# Antibody Fv variants against a RelE/StbE family toxin

The target is a bacterial RelE/StbE family addiction module toxin.

Target sequence: MRKVIYSKLAAKFLKKQDKKTQLRIIQAISQIPKGDIKILHGQEPYKRLRVGNYRVIYTVDELIIHIVKIGNRGDVYKQ

Starting Fv, numbered sequentially along each chain: VH: QVQLVQSGAEVKKPGASVKVSCKAFGYNSIVNYIHWVRQAPGQGLEWVGWIIMASPDTNYAQKFQGRVTMTRDTSISTAYMELSRLRSDDTAVYYCARNRWGFRYLDIWGQGTMVTVSS VL: DIQMTQSPSSVSASVGDRVTIACRASESISNKLNWYQQRPGKAPQLLIYAASKLQSGVPSRFSGSGSGTDFTLTINSLQPEDFATYYCQQVNIRSNTFGGGTKLEIK

Backbone model:
């Protein structure tokens, strides 16, 4: 079973959200590779999971799911 | 700059152990595997194993199972490889190399550590 | 274990030549193959990943191709700095294997 590991940025974003939103995002992450998922073209190996108005940028290999960034749909793609 | 810096050359007798260090600079060393790869004089590259920097999980090539131990100290961004019960055919340059999570390649290599095992 | 057979073991060539190096896997590895260059006395450097993708900073005279079991590295118009040893690597996080290497020497 893959381990889910959150970046500092992703953890900080989650911490700012209310508990209901935190649980919704965490549940969606726990169901990877199920969900509304796209490969980010030109940004291998990054993938995007959609959770309502939130976007989760992550990578995955045989052992690790790495949650790189979480944000609102417009903001998550900004540098 | 992003780099891996290894400890200096070692000379050991058969039956001894050696511990090589690999310190990461210029990047977040927690979000990767560190691989160890060795190269005997005049020979090709041989994979030894990897360690996950964020956790104690390891994976060793079967040839080294029981003789190699990989550890890390995340507070100083350093990985270690210890090889025990050394024999003359363990003489090689030992490299550490970075494998970022989700990437399938070794993009940054240490400079190598020569380990010589002789009577 | 997946075995990687690399050929030739050495090749002699001149500056400006085109050289092709082959790597064969004992079973299908899809495109999970990398190429490394190792200059004498130096650590290996990543050249190509995912069979055909150039690492940042690698000159366009290098190209990789293949999928499944048969892979090639091609160097168009050799330069003096290209005389080195080249290794392929099959990439499986649970098992890693390098080819035996191809030494490219100046003629």
């Amino acid at each position: 079973m893959r381990k889910v590991i959150y970046s500092k940025l992703a953890a900080k974003f989650l911490k700012k959200q209310d508990k209901k939103t935190q649980l919704r995002i965490i549940q969606a992450i726990s169901q990877i590779p199920k969900g509304d998922i796209k490969i980010l073209h030109g940004q291998e190996p990054y993938k995007r999971l959609r959770v309502g108005n939130y976007r989760v940028i992550y990578t995955v290999d045989e052992l690790i799911i790495h949650i790189v960034k979480i944000g609102n749909r417009g903001d998550v793609y900004k540098q | 700059q992003v780099q891996l810096v290894q400890s200096g050359a070692e000379v050991k007798k058969p039956g001894a152990s050696v511990k090589v260090s690999c310190k990461a600079f210029g990047y977040n060393s927690i979000v990767n595997y560190i691989h160890w790869v060795r190269q005997a004089p005049g020979q090709g590259l041989e994979w030894v194993g990897w360690i996950i920097m964020a956790s104690p999980d390891t994976n060793y090539a079967q040839k080294f199972q029981g003789r190699v131990t990989m550890t890390r100290d995340t507070s100083i961004s350093t990985a270690y490889m210890e090889l025990s019960r050394l024999r003359s055919d363990d003489t090689a340059v030992y490299y550490c190399a970075r494998n970022r999570w989700g990437f399938r390649y070794l993009d940054i290599w240490g400079q190598g550590t020569m380990v010589t095992v002789s009577s | 274990d997946i075995q990687m057979t690399q050929s030739p073991s050495s090749v002699s060539a001149s500056v400006g030549d085109r050289v092709t190096i082959a790597c064969r896997a004992s079973e299908s590895i899809s495109n999970k193959l990398n190429w490394y260059q190792q200059r004498p006395g130096k650590a290996p450097q990543l050249l190509i990943y995912a069979a055909s993708k150039l690492q940042s900073g690698v000159p366009s005279r290098f190209s990789g191709s293949g999928s499944g079991t048969d892979f090639t590295l091609t160097i168009n118009s050799l330069q003096p700095e290209d005389f080195a040893t080249y290794y392929c690597q099959q990439v499986n996080i649970r098992s890693n294997t390098f080819g035996g290497g191809t030494k490219l020497e100046i003629k």

All structures and outcomes here are computed rather than measured, with each effect judged by comparing predicted interfaces.

## Trial 1: L:I93P

L:I93P, in CDR-L3 of the binder's light chain, is predicted to be harmful. The isoleucine rests against target E62 and L63, while the proline variant cannot be placed with confidence. Proline's shorter reach or constrained backbone may suit this target loop poorly.

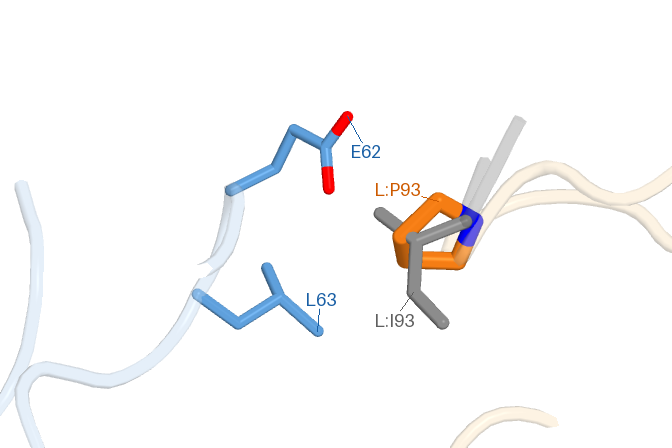
L:I93P is shown with the old side chain in gray, the new one in orange, and target E62 and L63 in blue. Here and below, any dashes link polar atoms that lie close in one sampled model; the text goes by what most predictions agree on, which may be fewer bonds.

## Trial 2: H:Y33Q

H:Y33Q, in CDR-H1 of the heavy chain, ranks far worse than the starting design. The tyrosine both lies against target D61 and hydrogen bonds to it, and with glutamine the pose becomes uncertain. Glutamine can also form hydrogen bonds, which suggests that the ring's shape and reach matter.

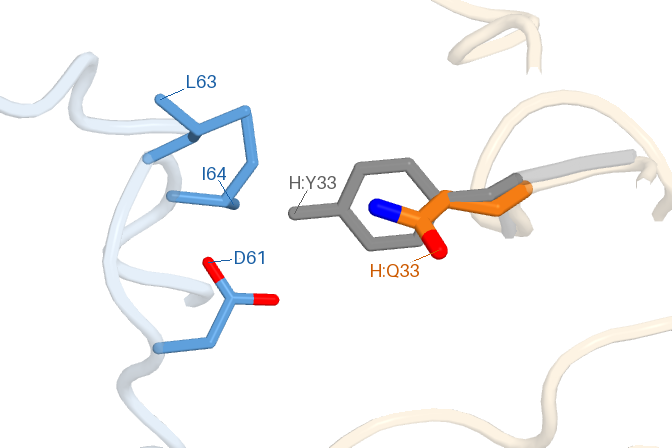
H:Y33Q is overlaid on the earlier design's pose, beside target D61, L63 and I64.

## Trial 3: H:D57Y and H:F103T

Together, H:D57Y and H:F103T have a strongly negative predicted effect. The first removes the CDR-H2 charge that pairs with target K3, and the second removes the CDR-H3 ring that covers target P45. No reliable complex emerges, and the loss cannot be assigned to either mutation alone.

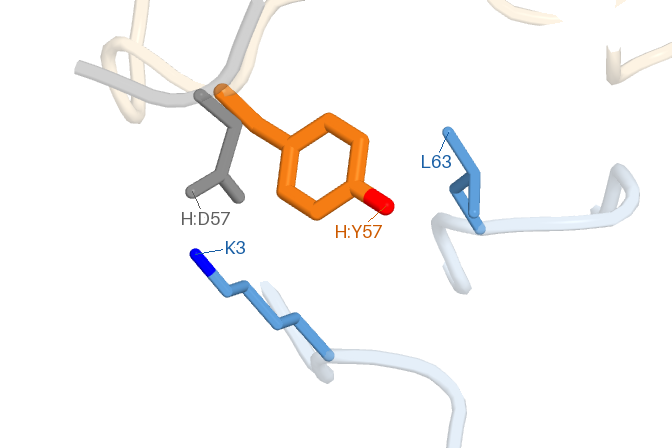
H:D57Y is superimposed on the earlier pose, with target K3 and L63.

## Trial 4: H:G102E

H:G102E is predicted to be very harmful. This CDR-H3 glycine only grazes target P45, T59, V60 and D61, and the glutamate variant has no dependable placement. A side chain may crowd the site or disturb a backbone shape that glycine allows, and repulsion from target D61 could add to the cost.

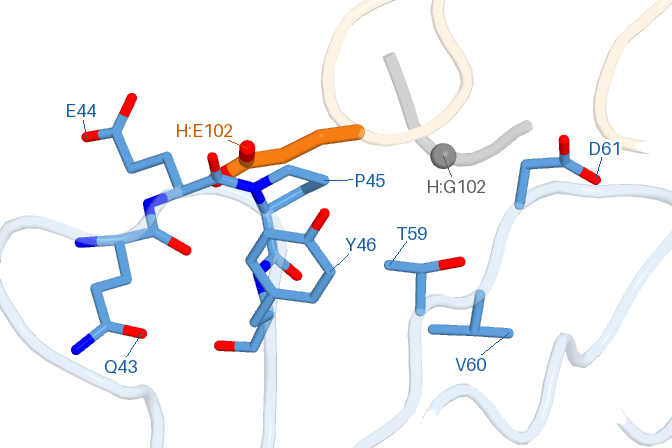
H:G102E is laid onto the earlier pose, among target residues including E44, P45, T59 and D61.

## Trial 5: L:K53E and L:I93N

The variant with L:K53E and L:I93N ranks far worse. In CDR-L2, a lysine that forms a salt bridge with target E44 becomes an acid. In CDR-L3, a polar amide replaces the hydrocarbon against target E62 and L63. Either could hurt, but the pose is uncertain and their effects are not separated.

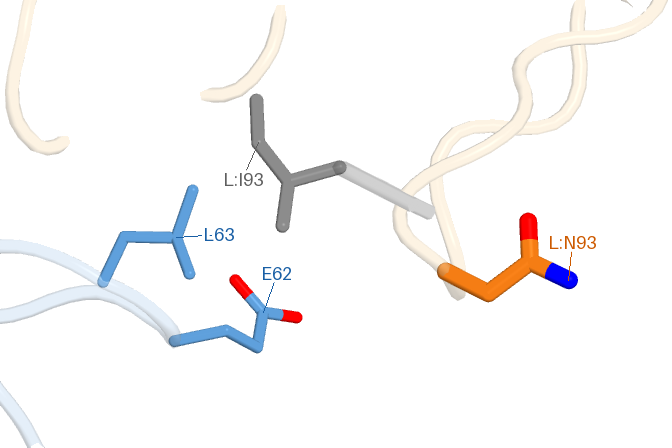
L:I93N is overlaid on the earlier pose, next to target E62 and L63.

## Trial 6: H:G102P

The predicted effect of H:G102P is negative. Glycine's light contact with target P45 and T59 through D61 gives way to a poorly defined complex. Proline is uncharged, so repulsion cannot explain both substitutions at this position. Limited room or a need for backbone freedom could.

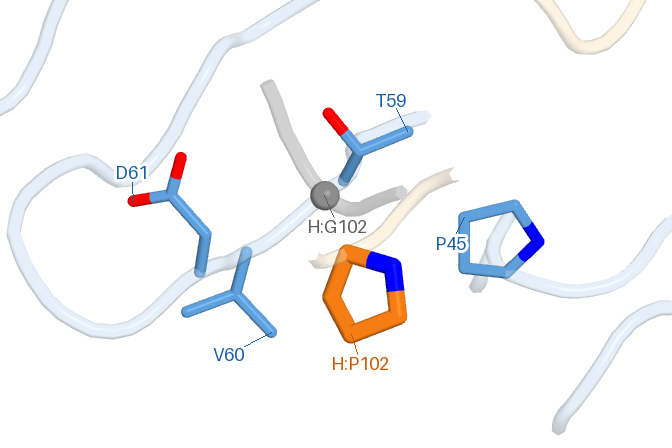
H:G102P appears with target P45, T59, V60 and D61.

## Trial 7: H:D57P

H:D57P ranks worse. Proline cannot replace the aspartate's salt bridge to target K3, and the variant is not confidently positioned. The acid appears useful, although proline might also distort CDR-H2.

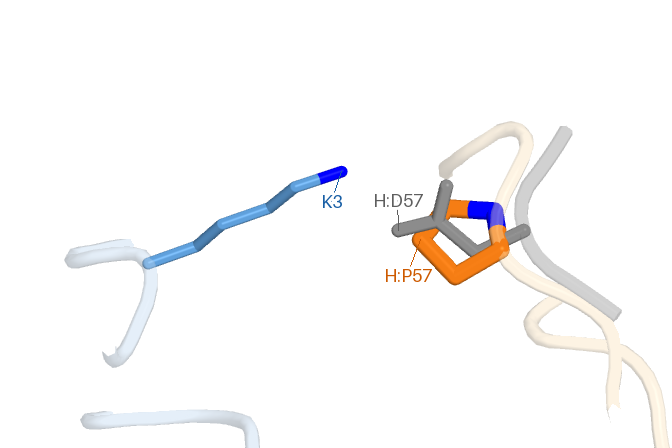
H:D57P is superimposed on the earlier pose, near target K3.

## Trial 8: H:W101M

H:W101M is predicted to be harmful, leaving the starting Fv as the best design so far. This CDR-H3 tryptophan lies across I5, I64 and H66 on the target's strands. With methionine, the arrangement is uncertain. A slender, flexible side chain probably covers this patch less well than a ring, despite being hydrophobic.

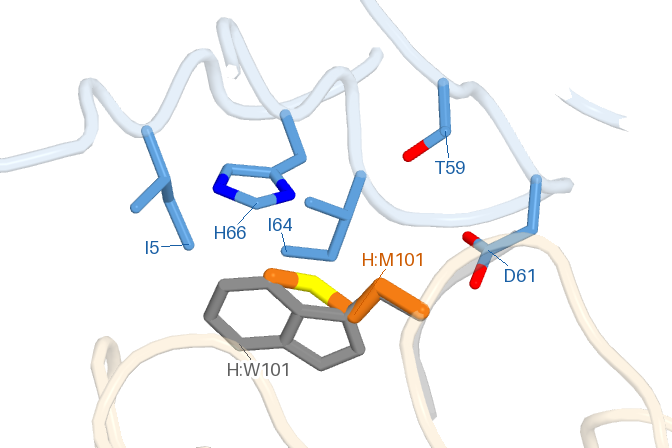
H:W101M is drawn with target I5, T59, D61, I64 and H66.

## Trial 9: L:K53S

L:K53S ranks better and becomes the best design so far. The salt bridge to target E44 disappears, and serine makes no persistent target contact. Elsewhere, the H:W101 backbone gains a hydrogen bond to target T59, and L:R94 settles against target L63. Exposed salt bridges often contribute little, and the shorter side chain may let the Fv seat more favorably.

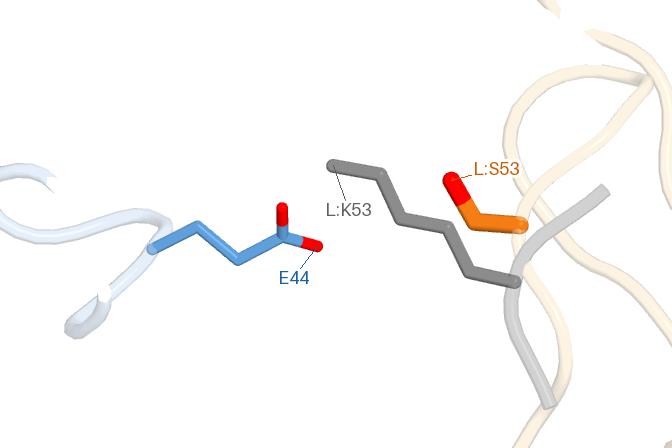
L:K53S is shown with target E44.

## Trial 10: H:S29F and H:F103V

Adding H:S29F and H:F103V to the L:K53S design is predicted to be very harmful. H:S29, in CDR-H1, has no lasting target contact, whereas H:F103 leans on target P45. The new complex is poorly defined. Valine may cover the proline inadequately, or the added ring may disrupt CDR-H1.

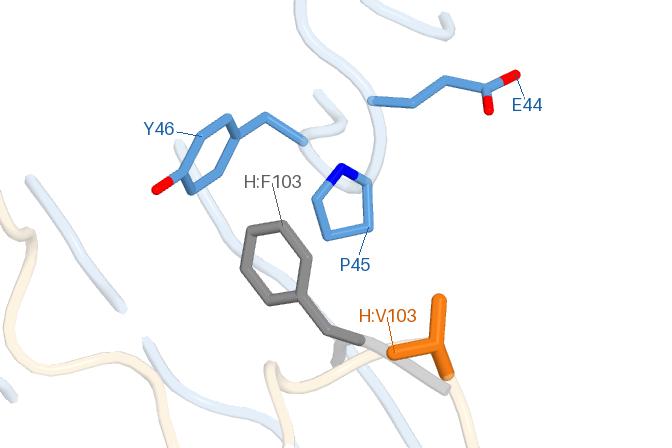
H:F103V appears beside target E44, P45 and Y46.

## Trial 11: H:G102N

With H:G102N, the design ranks far worse. Glycine skims target P45 and T59 through D61, but the asparagine variant yields no trustworthy pose. Asparagine often tolerates backbone angles typical of glycine, so the result hints that space is limiting.

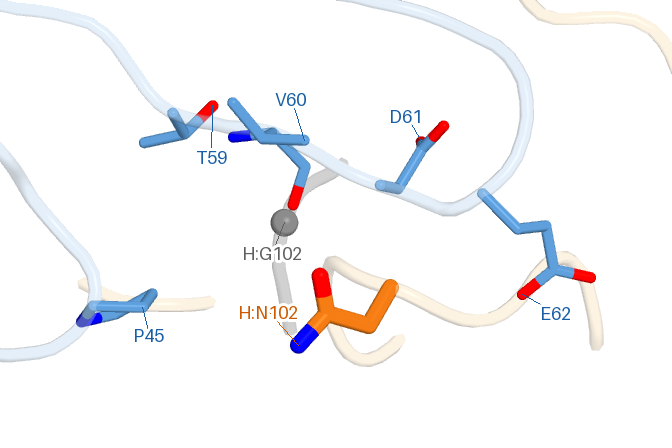
H:G102N is drawn with target P45, T59, V60, D61 and E62.

## Trial 12: H:N99K and H:F103Y

The CDR-H3 pair H:N99K and H:F103Y has a large negative predicted effect. H:N99 makes no consistent target contact, H:F103 sits against target P45, and the variant's placement is unresolved. The new charge could unsettle the loop, or the added hydroxyl could fit poorly. Every H:F103 substitution has come with another mutation, so its own cost is unknown.

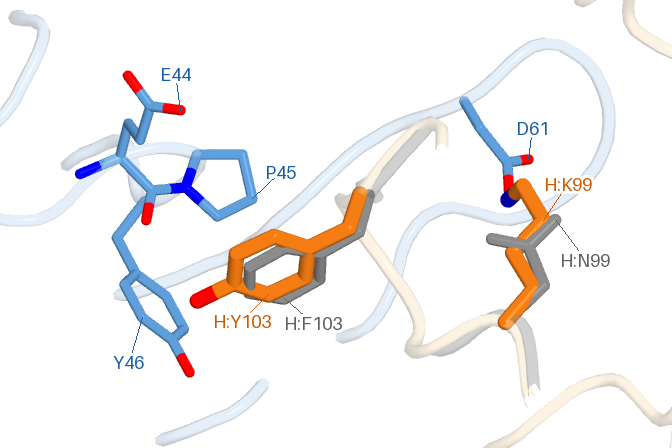
H:F103Y and H:N99K are overlaid on the earlier pose, with target E44, P45, Y46 and D61.

## Trial 13: H:G102Y

H:G102Y ranks far worse than the best design so far. A bulky ring replaces the glycine that brushes target P45 and T59 through D61, and confidence in the pose is lost. Acidic, cyclic, polar and aromatic replacements all do poorly, suggesting that this position works by having no side chain.

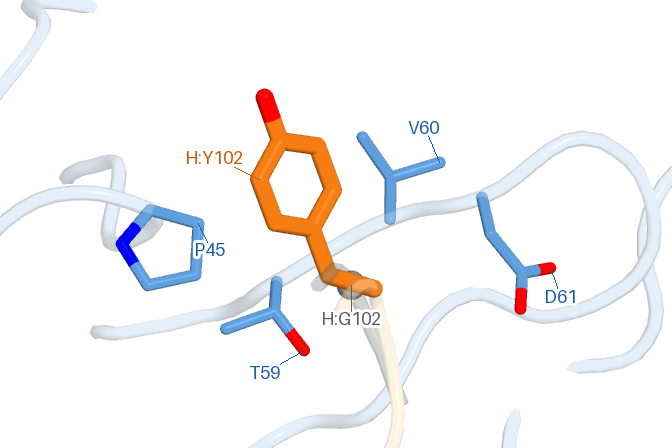
H:G102Y is shown among target P45, T59, V60 and D61.

## Trial 14: H:W101F

H:W101F is predicted to be very helpful and is carried forward with L:K53S. Phenylalanine keeps the contacts with target I5, I64 and H66. The backbone hydrogen bond to target T59 is lost, while H:A54 in CDR-H2 now meets target I5. The smaller ring may still cover the patch while letting the neighboring loop draw closer, outweighing the lost bond.

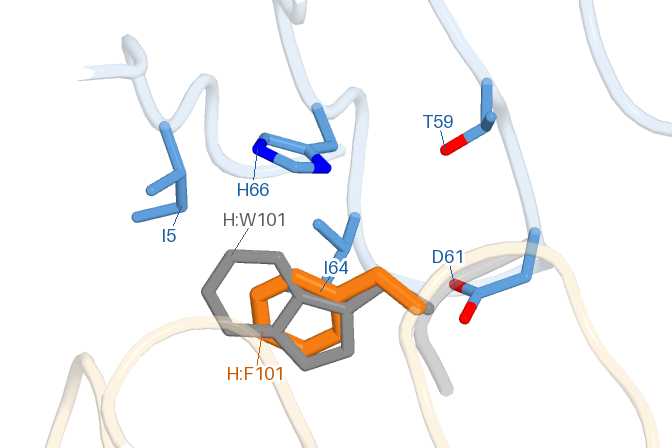
H:W101F appears with target I5, T59, D61, I64 and H66.

## Trial 15: L:Q55H

L:Q55H is predicted to be harmless, ranking about the same, and the best design so far is unchanged. Neither glutamine nor histidine at this CDR-L2 position holds a stable contact with the target, which fits the neutral result.

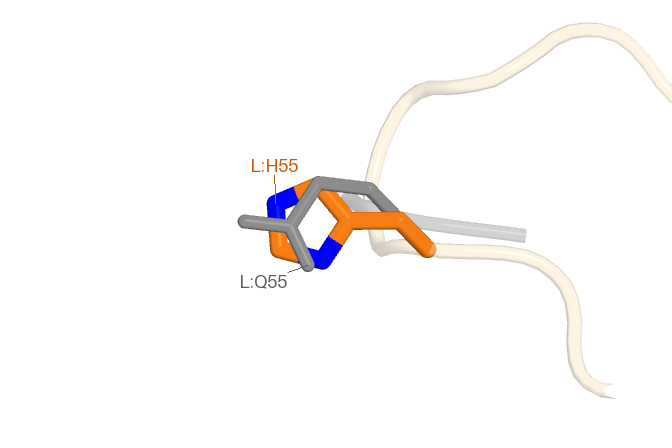
L:Q55H is shown with no target residue near enough to draw.

## Trial 16: H:V31P and L:Q55H

The predicted effect of H:V31P with L:Q55H is positive, and both are kept. Proline touches target H66 as valine does, and L:H55 still has no regular target contact. Because L:Q55H alone is neutral, H:V31P is the likelier cause, though a joint effect is possible. The contacts do not explain the gain; proline may steady CDR-H1 in a suitable shape.

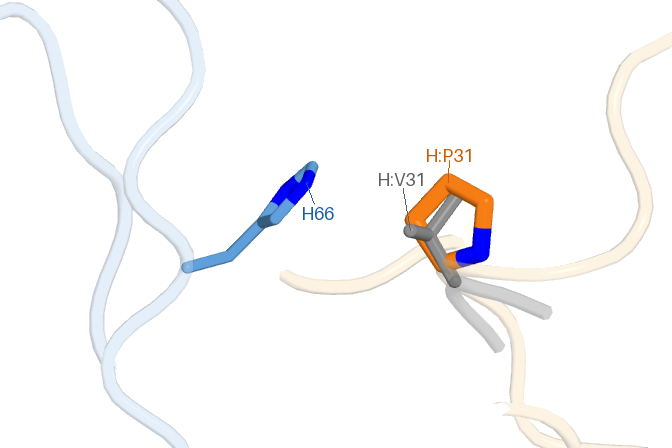
H:V31P is drawn beside target H66.

## Trial 17: H:F101W

Restoring tryptophan with H:F101W ranks far worse, so phenylalanine stays. Both rings contact target I5, I64 and H66, so contact partners alone do not account for the difference. The preference matches trial 14, now with H:P31 and L:H55 present, and suggests that the smaller ring fits better.

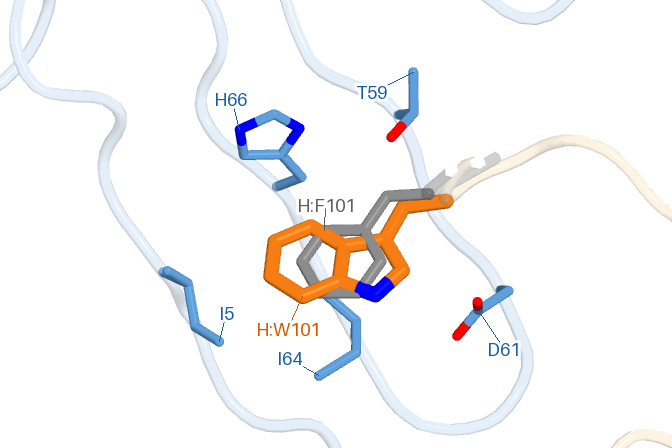
H:F101W is shown with target I5, T59, D61, I64 and H66.

## The final design

The best design overall comes from trial 16 and carries H:V31P, H:W101F, L:K53S and L:Q55H. It ranks far better than the start, and its interface is predicted with confidence.

Final sequence: VH: QVQLVQSGAEVKKPGASVKVSCKAFGYNSIPNYIHWVRQAPGQGLEWVGWIIMASPDTNYAQKFQGRVTMTRDTSISTAYMELSRLRSDDTAVYYCARNRFGFRYLDIWGQGTMVTVSS VL: DIQMTQSPSSVSASVGDRVTIACRASESISNKLNWYQQRPGKAPQLLIYAASSLHSGVPSRFSGSGSGTDFTLTINSLQPEDFATYYCQQVNIRSNTFGGGTKLEIK

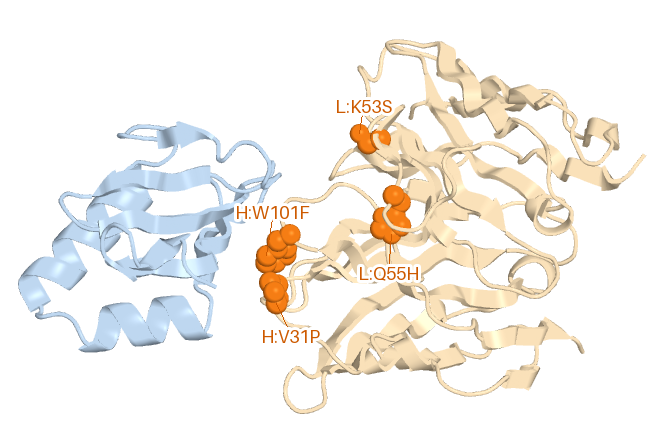
The whole final complex is shown with the target in pale blue, the binder in pale orange, and side chains that differ from the start as orange spheres.

## What this target wants from a binder

On the target's strands, the predictions favor compact hydrophobic cover over I5, I64 and H66. Phenylalanine at H:101 is the clearest preference: it ranks far better than tryptophan, which in turn ranks better than methionine. Around it, H:P31 meets target H66, H:I52 meets target I64, and H:A54 meets target I5. An acid at H:57 pairs with target K3.

On the target's loops, the predictions favor keeping H:Y33 against D61 and H:I93's counterpart in the light chain numbering, L:I93, against E62 and L63. The best design also retains H:F103 on target P45, H:W50 on target L63 and a salt bridge from H:R104 to target E62, although no trial isolates their contributions. At L:53, a small neutral serine is preferred to lysine, even at the cost of a salt bridge.

The predictions argue against adding a side chain at H:G102, placing proline at H:57 or L:93, and exchanging the ring at H:33 or H:101 for a flexible side chain.